The starting design is a nanobody (VHH) modelled against a VRR-NUC domain-containing protein from Planctomycetota, where it sits across a helix and a neighbouring loop.

Target sequence: MPHPTTPAGLTPARRRLLALLQHTNFGRVEHLVVRGGEPVLDPMPRVVVEYKFASENGPRPETGNADAALKRQQLDLLALLDRVGDGVIPVLSCKHGLPFQAEVAG

Starting nanobody: EVQLVESGGGLVQAGGSLRLSCAASGFPTMFLSMGWYRQAPGKQRVVVASINYADDTEYPDSVKGRFTISRDNAKNTVYLQMNSLKPEDTAVYYCAKKLGIDEPPDHWGQGTQVTVSS

The predicted pose of the binder on its target:
Amino acid sequence: MPHPTTPAGLTPARRRLLALLQHTNFGRVEHLVVRGGEPVLDPMPRVVVEYKFASENGPRPETGNADAALKRQQLDLLALLDRVGDGVIPVLSCKHGLPFQAEVAG
Amino acid sequence: EVQLVESGGGLVQAGGSLRLSCAASGFPTMFLSMGWYRQAPGKQRVVVASINYADDTEYPDSVKGRFTISRDNAKNTVYLQMNSLKPEDTAVYYCAKKLGIDEPPDHWGQGTQVTVSS
Repeated sequence: MPHPTTPAGLTPARRRLLALLQHTNFGRVEHLVVRGGEPVLDPMPRVVVEYKFASENGPRPETGNADAALKRQQLDLLALLDRVGDGVIPVLSCKHGLPFQAEVAG
Repeated sequence: EVQLVESGGGLVQAGGSLRLSCAASGFPTMFLSMGWYRQAPGKQRVVVASINYADDTEYPDSVKGRFTISRDNAKNTVYLQMNSLKPEDTAVYYCAKKLGIDEPPDHWGQGTQVTVSS
């Protein structure tokens, strides 16, 4: 099967994680459990939104758009989920609604 | 601020049907779990339906097969379809937001009265 090029082709959990980062815009998801390469979003992990002074704040307008082409950062996050397999990502940060950095266990 | 507003309650005869709506604001329903709870006079508030972000659902045996929870994320709204209603279903029905399908609610609506006459 071809690999997905949009969120519509992803599992519900992966699609939801990408939408969550877009909604957060700037911030982080803490203690993200990964099981079988899938993010566990029930219960919802803690989300911290970074408020920026003298700047725009709030969700990205593309939040939840299942037809938008996946960006490199989003694809890299999916690959990281596959590599983790089963575990916890202590912090997954985002900037501009895209994955930015992740803490992973050594 | 999270707000939940229930509607659709009323008086219905036993065997009838009713659809409740819960309009959510302050956070997209696409990320959260939602539930319907009911409280009869003098009784505890109890869950009657739950749904998570992936549309997994749970129901207690007392309503299973008769009640259906659903949501429309585009309208940020959650529904409870109640069929084959019985007088014992008479209660105030509350919509609730929760972090997971098995988690306790952290926000509640004001409630809508459902009365089922024999």

Numbering runs sequentially along each chain, not by an antibody scheme. On the helix side, the binder's Pro28 rests against target His23 and its Met30 against target Arg16. Binder Phe31 and Tyr53 each reach both helix and loop. On the loop side, binder Asn52 and Ile101 hydrogen-bond to target Asp42, while binder Leu99 pairs backbones with target Met44.

All structures here are predicted, and every change in binding is a computational estimate rather than a measurement. Each round edits the baseline, meaning the best design so far.

## Round 1: position 100

Changing glycine 100 to asparagine in CDR3 is predicted to impair binding. The glycine only grazes target Asp42 and Pro43, and with asparagine the nanobody cannot be placed reliably. The loop may need glycine's small size or backbone freedom, and the baseline keeps it.

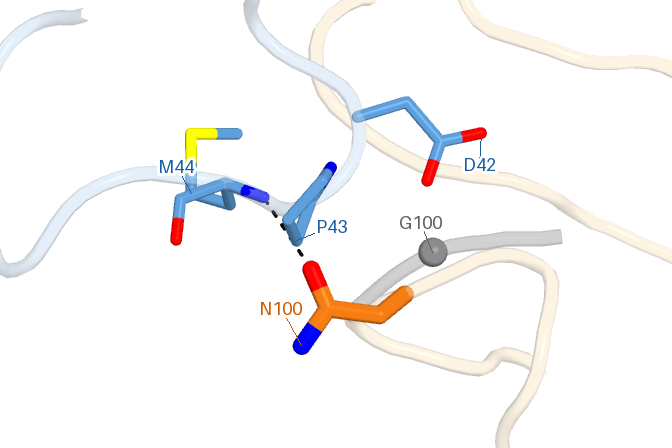
Glycine 100 to asparagine, with the old side chain in gray, the new one in orange, and target Asp42, Pro43 and Met44 in blue. Only one of the repeated predictions is pictured each time, with dashes for its possible hydrogen bonds; only those that persist from model to model count as bonds in the text.

## Round 2: position 32

Leucine 32 to tyrosine in CDR1 is predicted to boost binding. Leucine has no consistent contact with the target, whereas tyrosine lies against target Met44. Aromatic rings associate well with methionine's sulfur-containing side chain, which plausibly explains the gain. Tyr32 joins the baseline.

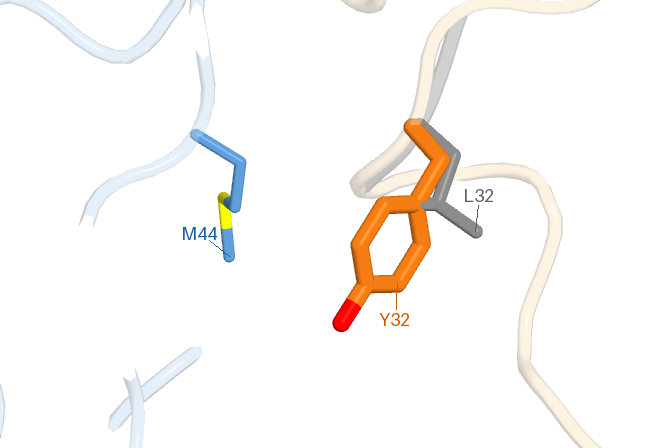
Leucine 32 to tyrosine, beside target Met44.

## Round 3: positions 30 and 101

Methionine 30 to glutamate in CDR1, with isoleucine 101 to arginine in CDR3, scores far below the baseline and is dropped. The original residues make backbone hydrogen bonds to target Arg16 and Asp42, respectively, but the variant has no dependable placement. Although the new charges look complementary to those partners, they may not repay the cost of shedding water.

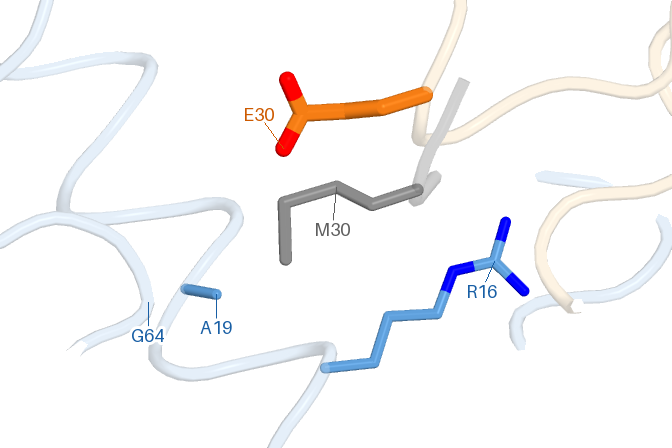
Methionine 30 to glutamate, with target Arg16, Ala19 and Gly64.

## Round 4: positions 99 and 101

With leucine 99 to tyrosine and isoleucine 101 to phenylalanine, the modelled interface deteriorates sharply. In the baseline, these CDR3 residues hold target Met44 and Asp42 through backbone hydrogen bonds. The variant's position is uncertain, perhaps because the rings crowd that close approach. Neither edit is kept.

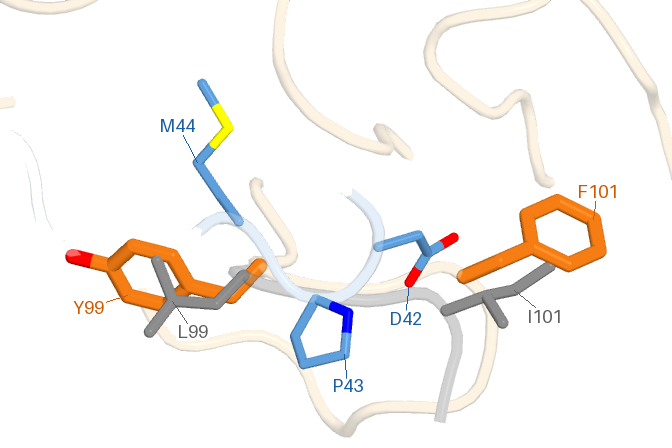
Leucine 99 to tyrosine and isoleucine 101 to phenylalanine, with target Asp42, Pro43 and Met44.

## Round 5: positions 52 and 99

Asparagine 52 to tyrosine in CDR2, plus leucine 99 to phenylalanine, gives a much poorer predicted binder. The old residues hydrogen-bond to target Asp42 and Met44, and no convincing complex emerges with the new ones. Losing a compact donor beside the aspartate could be costly, but either edit may be responsible. The baseline stands.

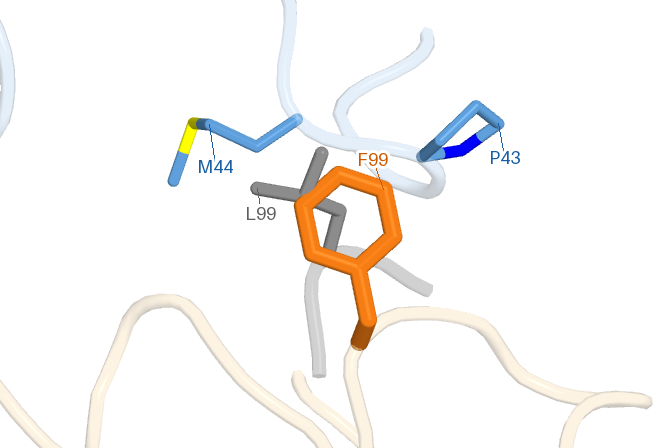
Leucine 99 to phenylalanine, near target Pro43 and Met44.

## Round 6: position 99

Leucine 99 to tryptophan alone is predicted to diminish binding. Tryptophan preserves the backbone pairing with target Met44 and even adds packing against it, so the contacts do not explain the loss. Extra contact need not mean a better fit, and leucine stays.

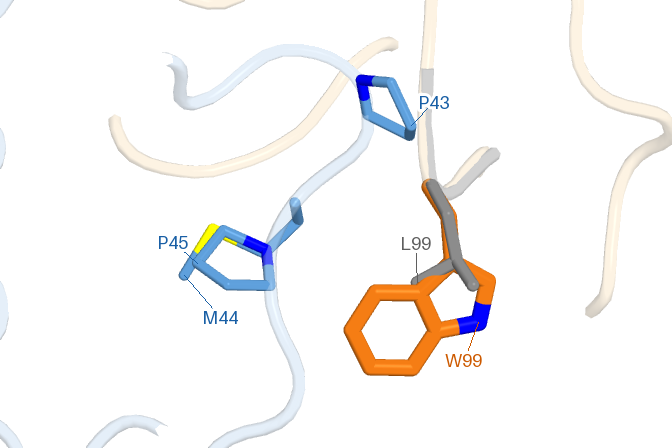
Leucine 99 to tryptophan, with target Pro43, Met44 and Pro45.

## Round 7: position 33

Serine 33 to histidine in CDR1 scores far below the baseline. Serine just brushes target Asp42, while histidine leaves the binding arrangement unresolved. There may be too little room for a ring here, and the edit is discarded.

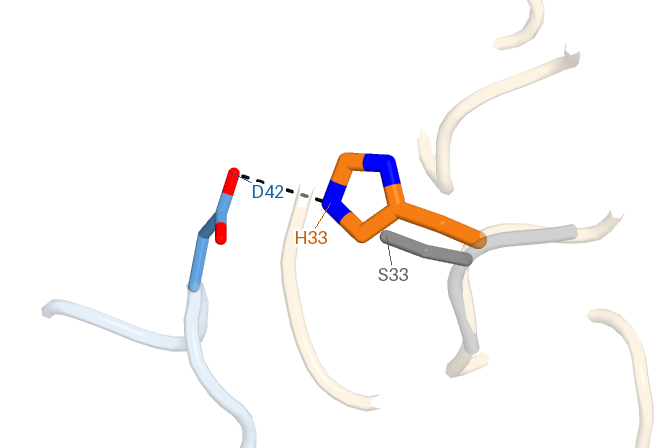
Serine 33 to histidine, next to target Asp42.

## Round 8: position 29

Threonine 29 to valine in CDR1 makes a better predicted binder and is carried forward. Neither residue touches the target consistently, so contacts offer no explanation. Swapping a hydroxyl for a methyl keeps the branched shape and might help CDR1 settle against the rest of the nanobody.

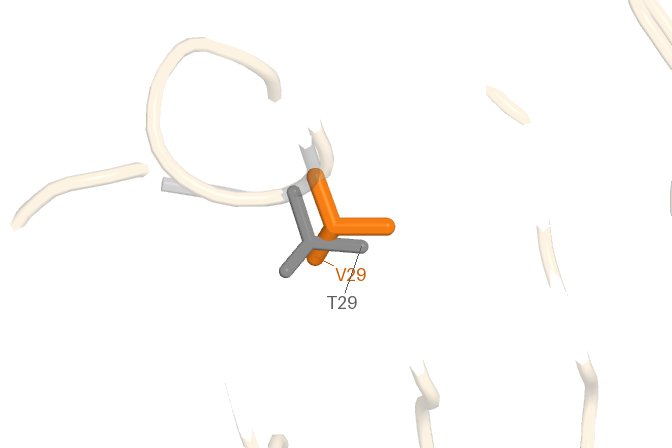
Threonine 29 to valine, with no target residue close enough to be drawn.

## Round 9: positions 32 and 99

Together, tyrosine 32 to histidine and leucine 99 to isoleucine are predicted to impair binding severely. Both original residues engage target Met44, one by packing and one through its backbone, and the variant finds no clear seat. A smaller, more polar ring or a branch nearer the backbone could disturb that grip. Both edits are set aside.

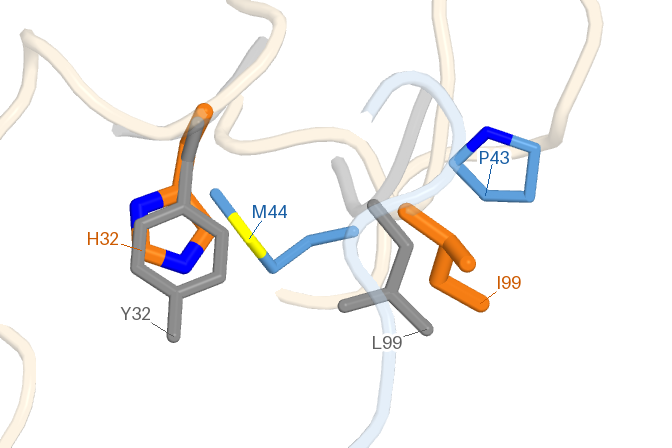
Tyrosine 32 to histidine and leucine 99 to isoleucine, with target Pro43 and Met44.

## Round 10: positions 53 and 100

After tyrosine 53 to phenylalanine in CDR2 and glycine 100 to threonine, the modelled interface deteriorates greatly. The tyrosine lies against target Ala13, Arg16, Leu41 and Asp42, with a backbone hydrogen bond to Arg16, while the glycine skims the target loop. The variant's contacts cannot be trusted. Round 1 makes the loss of glycine a suspect, but the missing tyrosine hydroxyl may also matter. The baseline is unchanged.

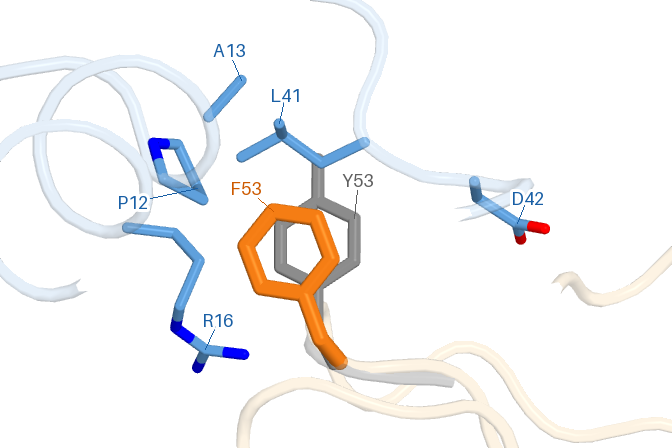
Tyrosine 53 to phenylalanine, laid onto the earlier design's pose, with target Pro12, Ala13, Arg16, Leu41 and Asp42.

## Round 11: position 28

Proline 28 to isoleucine in CDR1 is predicted to diminish binding greatly, so it is not adopted. Proline sits against target His23, whereas the isoleucine variant has no well-defined orientation. A bulky, branched side chain may fit poorly at this edge of the site.

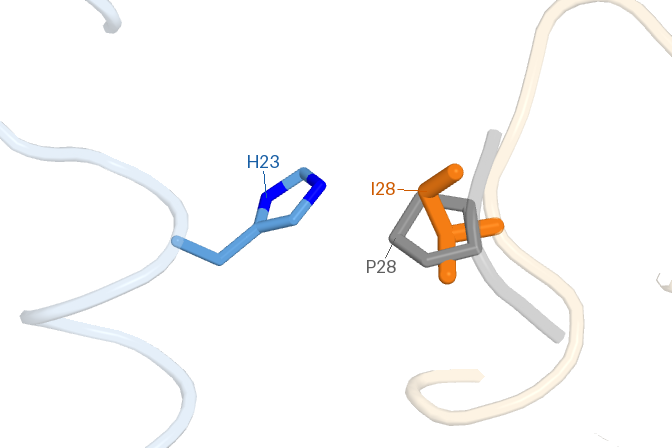
Proline 28 to isoleucine, beside target His23.

## Round 12: positions 99 and 101

Leucine 99 to aspartate with isoleucine 101 to valine yields a far poorer predicted binder. The baseline's backbone bonds to target Met44 and Asp42, and its packing on Asp42, give way to an uncertain complex. Aspartate may be repelled by target Asp42, and valine offers less surface to pack. Neither goes forward.

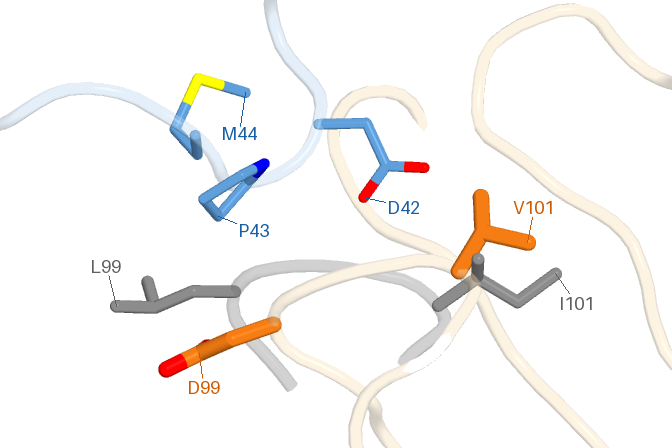
Leucine 99 to aspartate and isoleucine 101 to valine, with target Asp42, Pro43 and Met44.

## Round 13: position 32

Tyrosine 32 to proline scores far below the baseline. The ring that meets target Met44 is gone, and the nanobody no longer docks convincingly. Proline also restricts the backbone and lacks an amide hydrogen, so it may distort CDR1. Tyrosine remains.

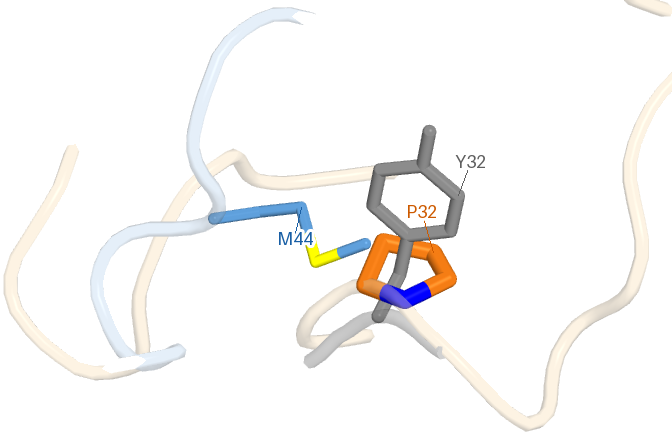
Tyrosine 32 to proline, near target Met44.

## Round 14: positions 28 and 58

With proline 28 to serine and, in CDR2, glutamate 58 to lysine, the modelled interface improves, and both edits enter the baseline. Serine only skims target His23 where proline packed against it, and neither residue at binder position 58 holds a target contact. Binder Glu103 also loses its packing against target Pro43. These contacts do not account for the gain, which could come from either edit or both.

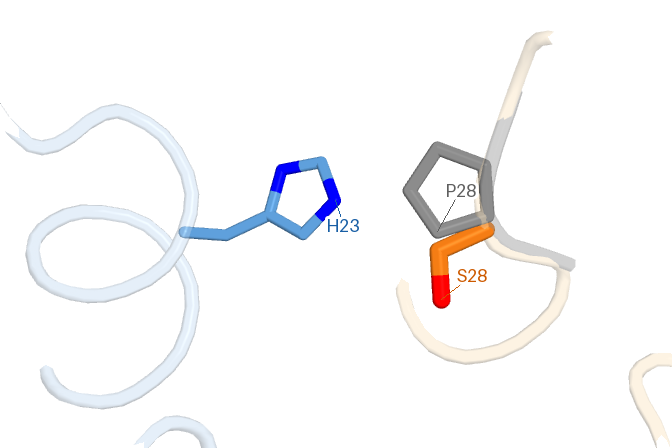
Proline 28 to serine, beside target His23.

## Round 15: position 101

Isoleucine 101 to phenylalanine, this time alone, is predicted to impair binding heavily. The backbone hydrogen bond to target Asp42 survives, but the packing against it disappears, as does the hydrogen bond from binder Asn52. The ring appears to disrupt the shared hold on that aspartate, which may also bear on round 4. Isoleucine is retained.

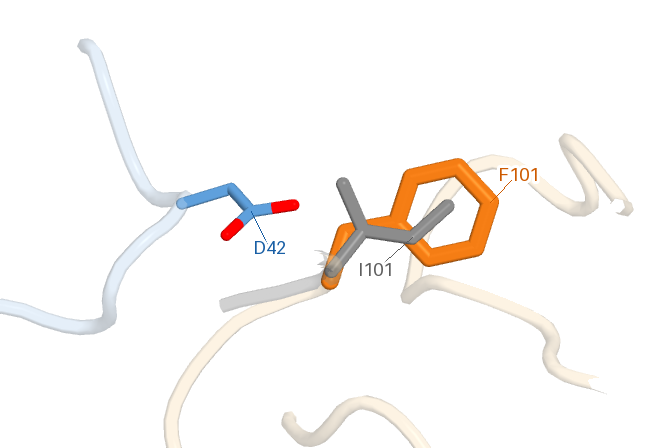
Isoleucine 101 to phenylalanine, with target Asp42.

## Round 16: position 33

Serine 33 to glutamate produces a much poorer predicted binder and is left out. Serine lightly touches target Asp42, and the glutamate variant cannot be positioned with confidence. Charge repulsion is plausible, but histidine also fares badly here, so limited space may be the common cause.

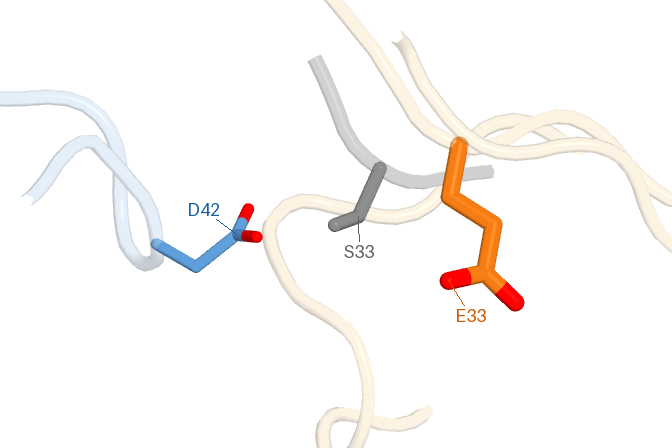
Serine 33 to glutamate, next to target Asp42.

## The best design and what the predictions favor

The round 14 design is the best overall, scoring far above the start with a confidently predicted interface. It carries proline 28 to serine, threonine 29 to valine, leucine 32 to tyrosine and glutamate 58 to lysine.

Final nanobody: EVQLVESGGGLVQAGGSLRLSCAASGFSVMFYSMGWYRQAPGKQRVVVASINYADDTKYPDSVKGRFTISRDNAKNTVYLQMNSLKPEDTAVYYCAKKLGIDEPPDHWGQGTQVTVSS

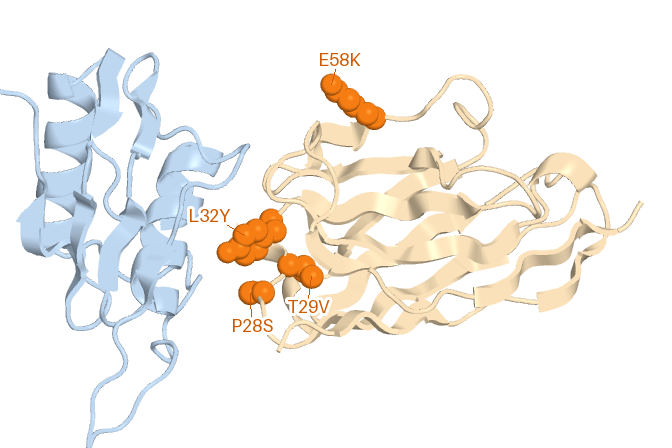
The whole final complex, with the target in pale blue, the binder in pale orange and side chains that differ from the start as orange spheres.

The predictions favor aromatic side chains spanning the target's helix and loop. Binder Phe31 covers target Arg16, Ala19, Leu20, His23 and Met44, binder Tyr32 adds packing on Met44, and binder Met30 and Tyr53 both engage Arg16. Support for Met30, Phe31 and Tyr53 comes mainly from contacts, since none is edited alone.

At the target loop, they favor a close, hydrogen-bonded fit: the binder's compact, polar Asn52 and aliphatic Ile101 around target Asp42, and its Leu99 paired with the backbone of target Met44. Small residues suit binder positions 33 and 100, even though they hardly touch the target. At the periphery, binder Val29 is favored, as are Ser28 and Lys58 as a pair.

The predictions argue against isoleucine at binder position 28, proline at 32, larger side chains at 33 or 100, and aromatic bulk at 99 or 101.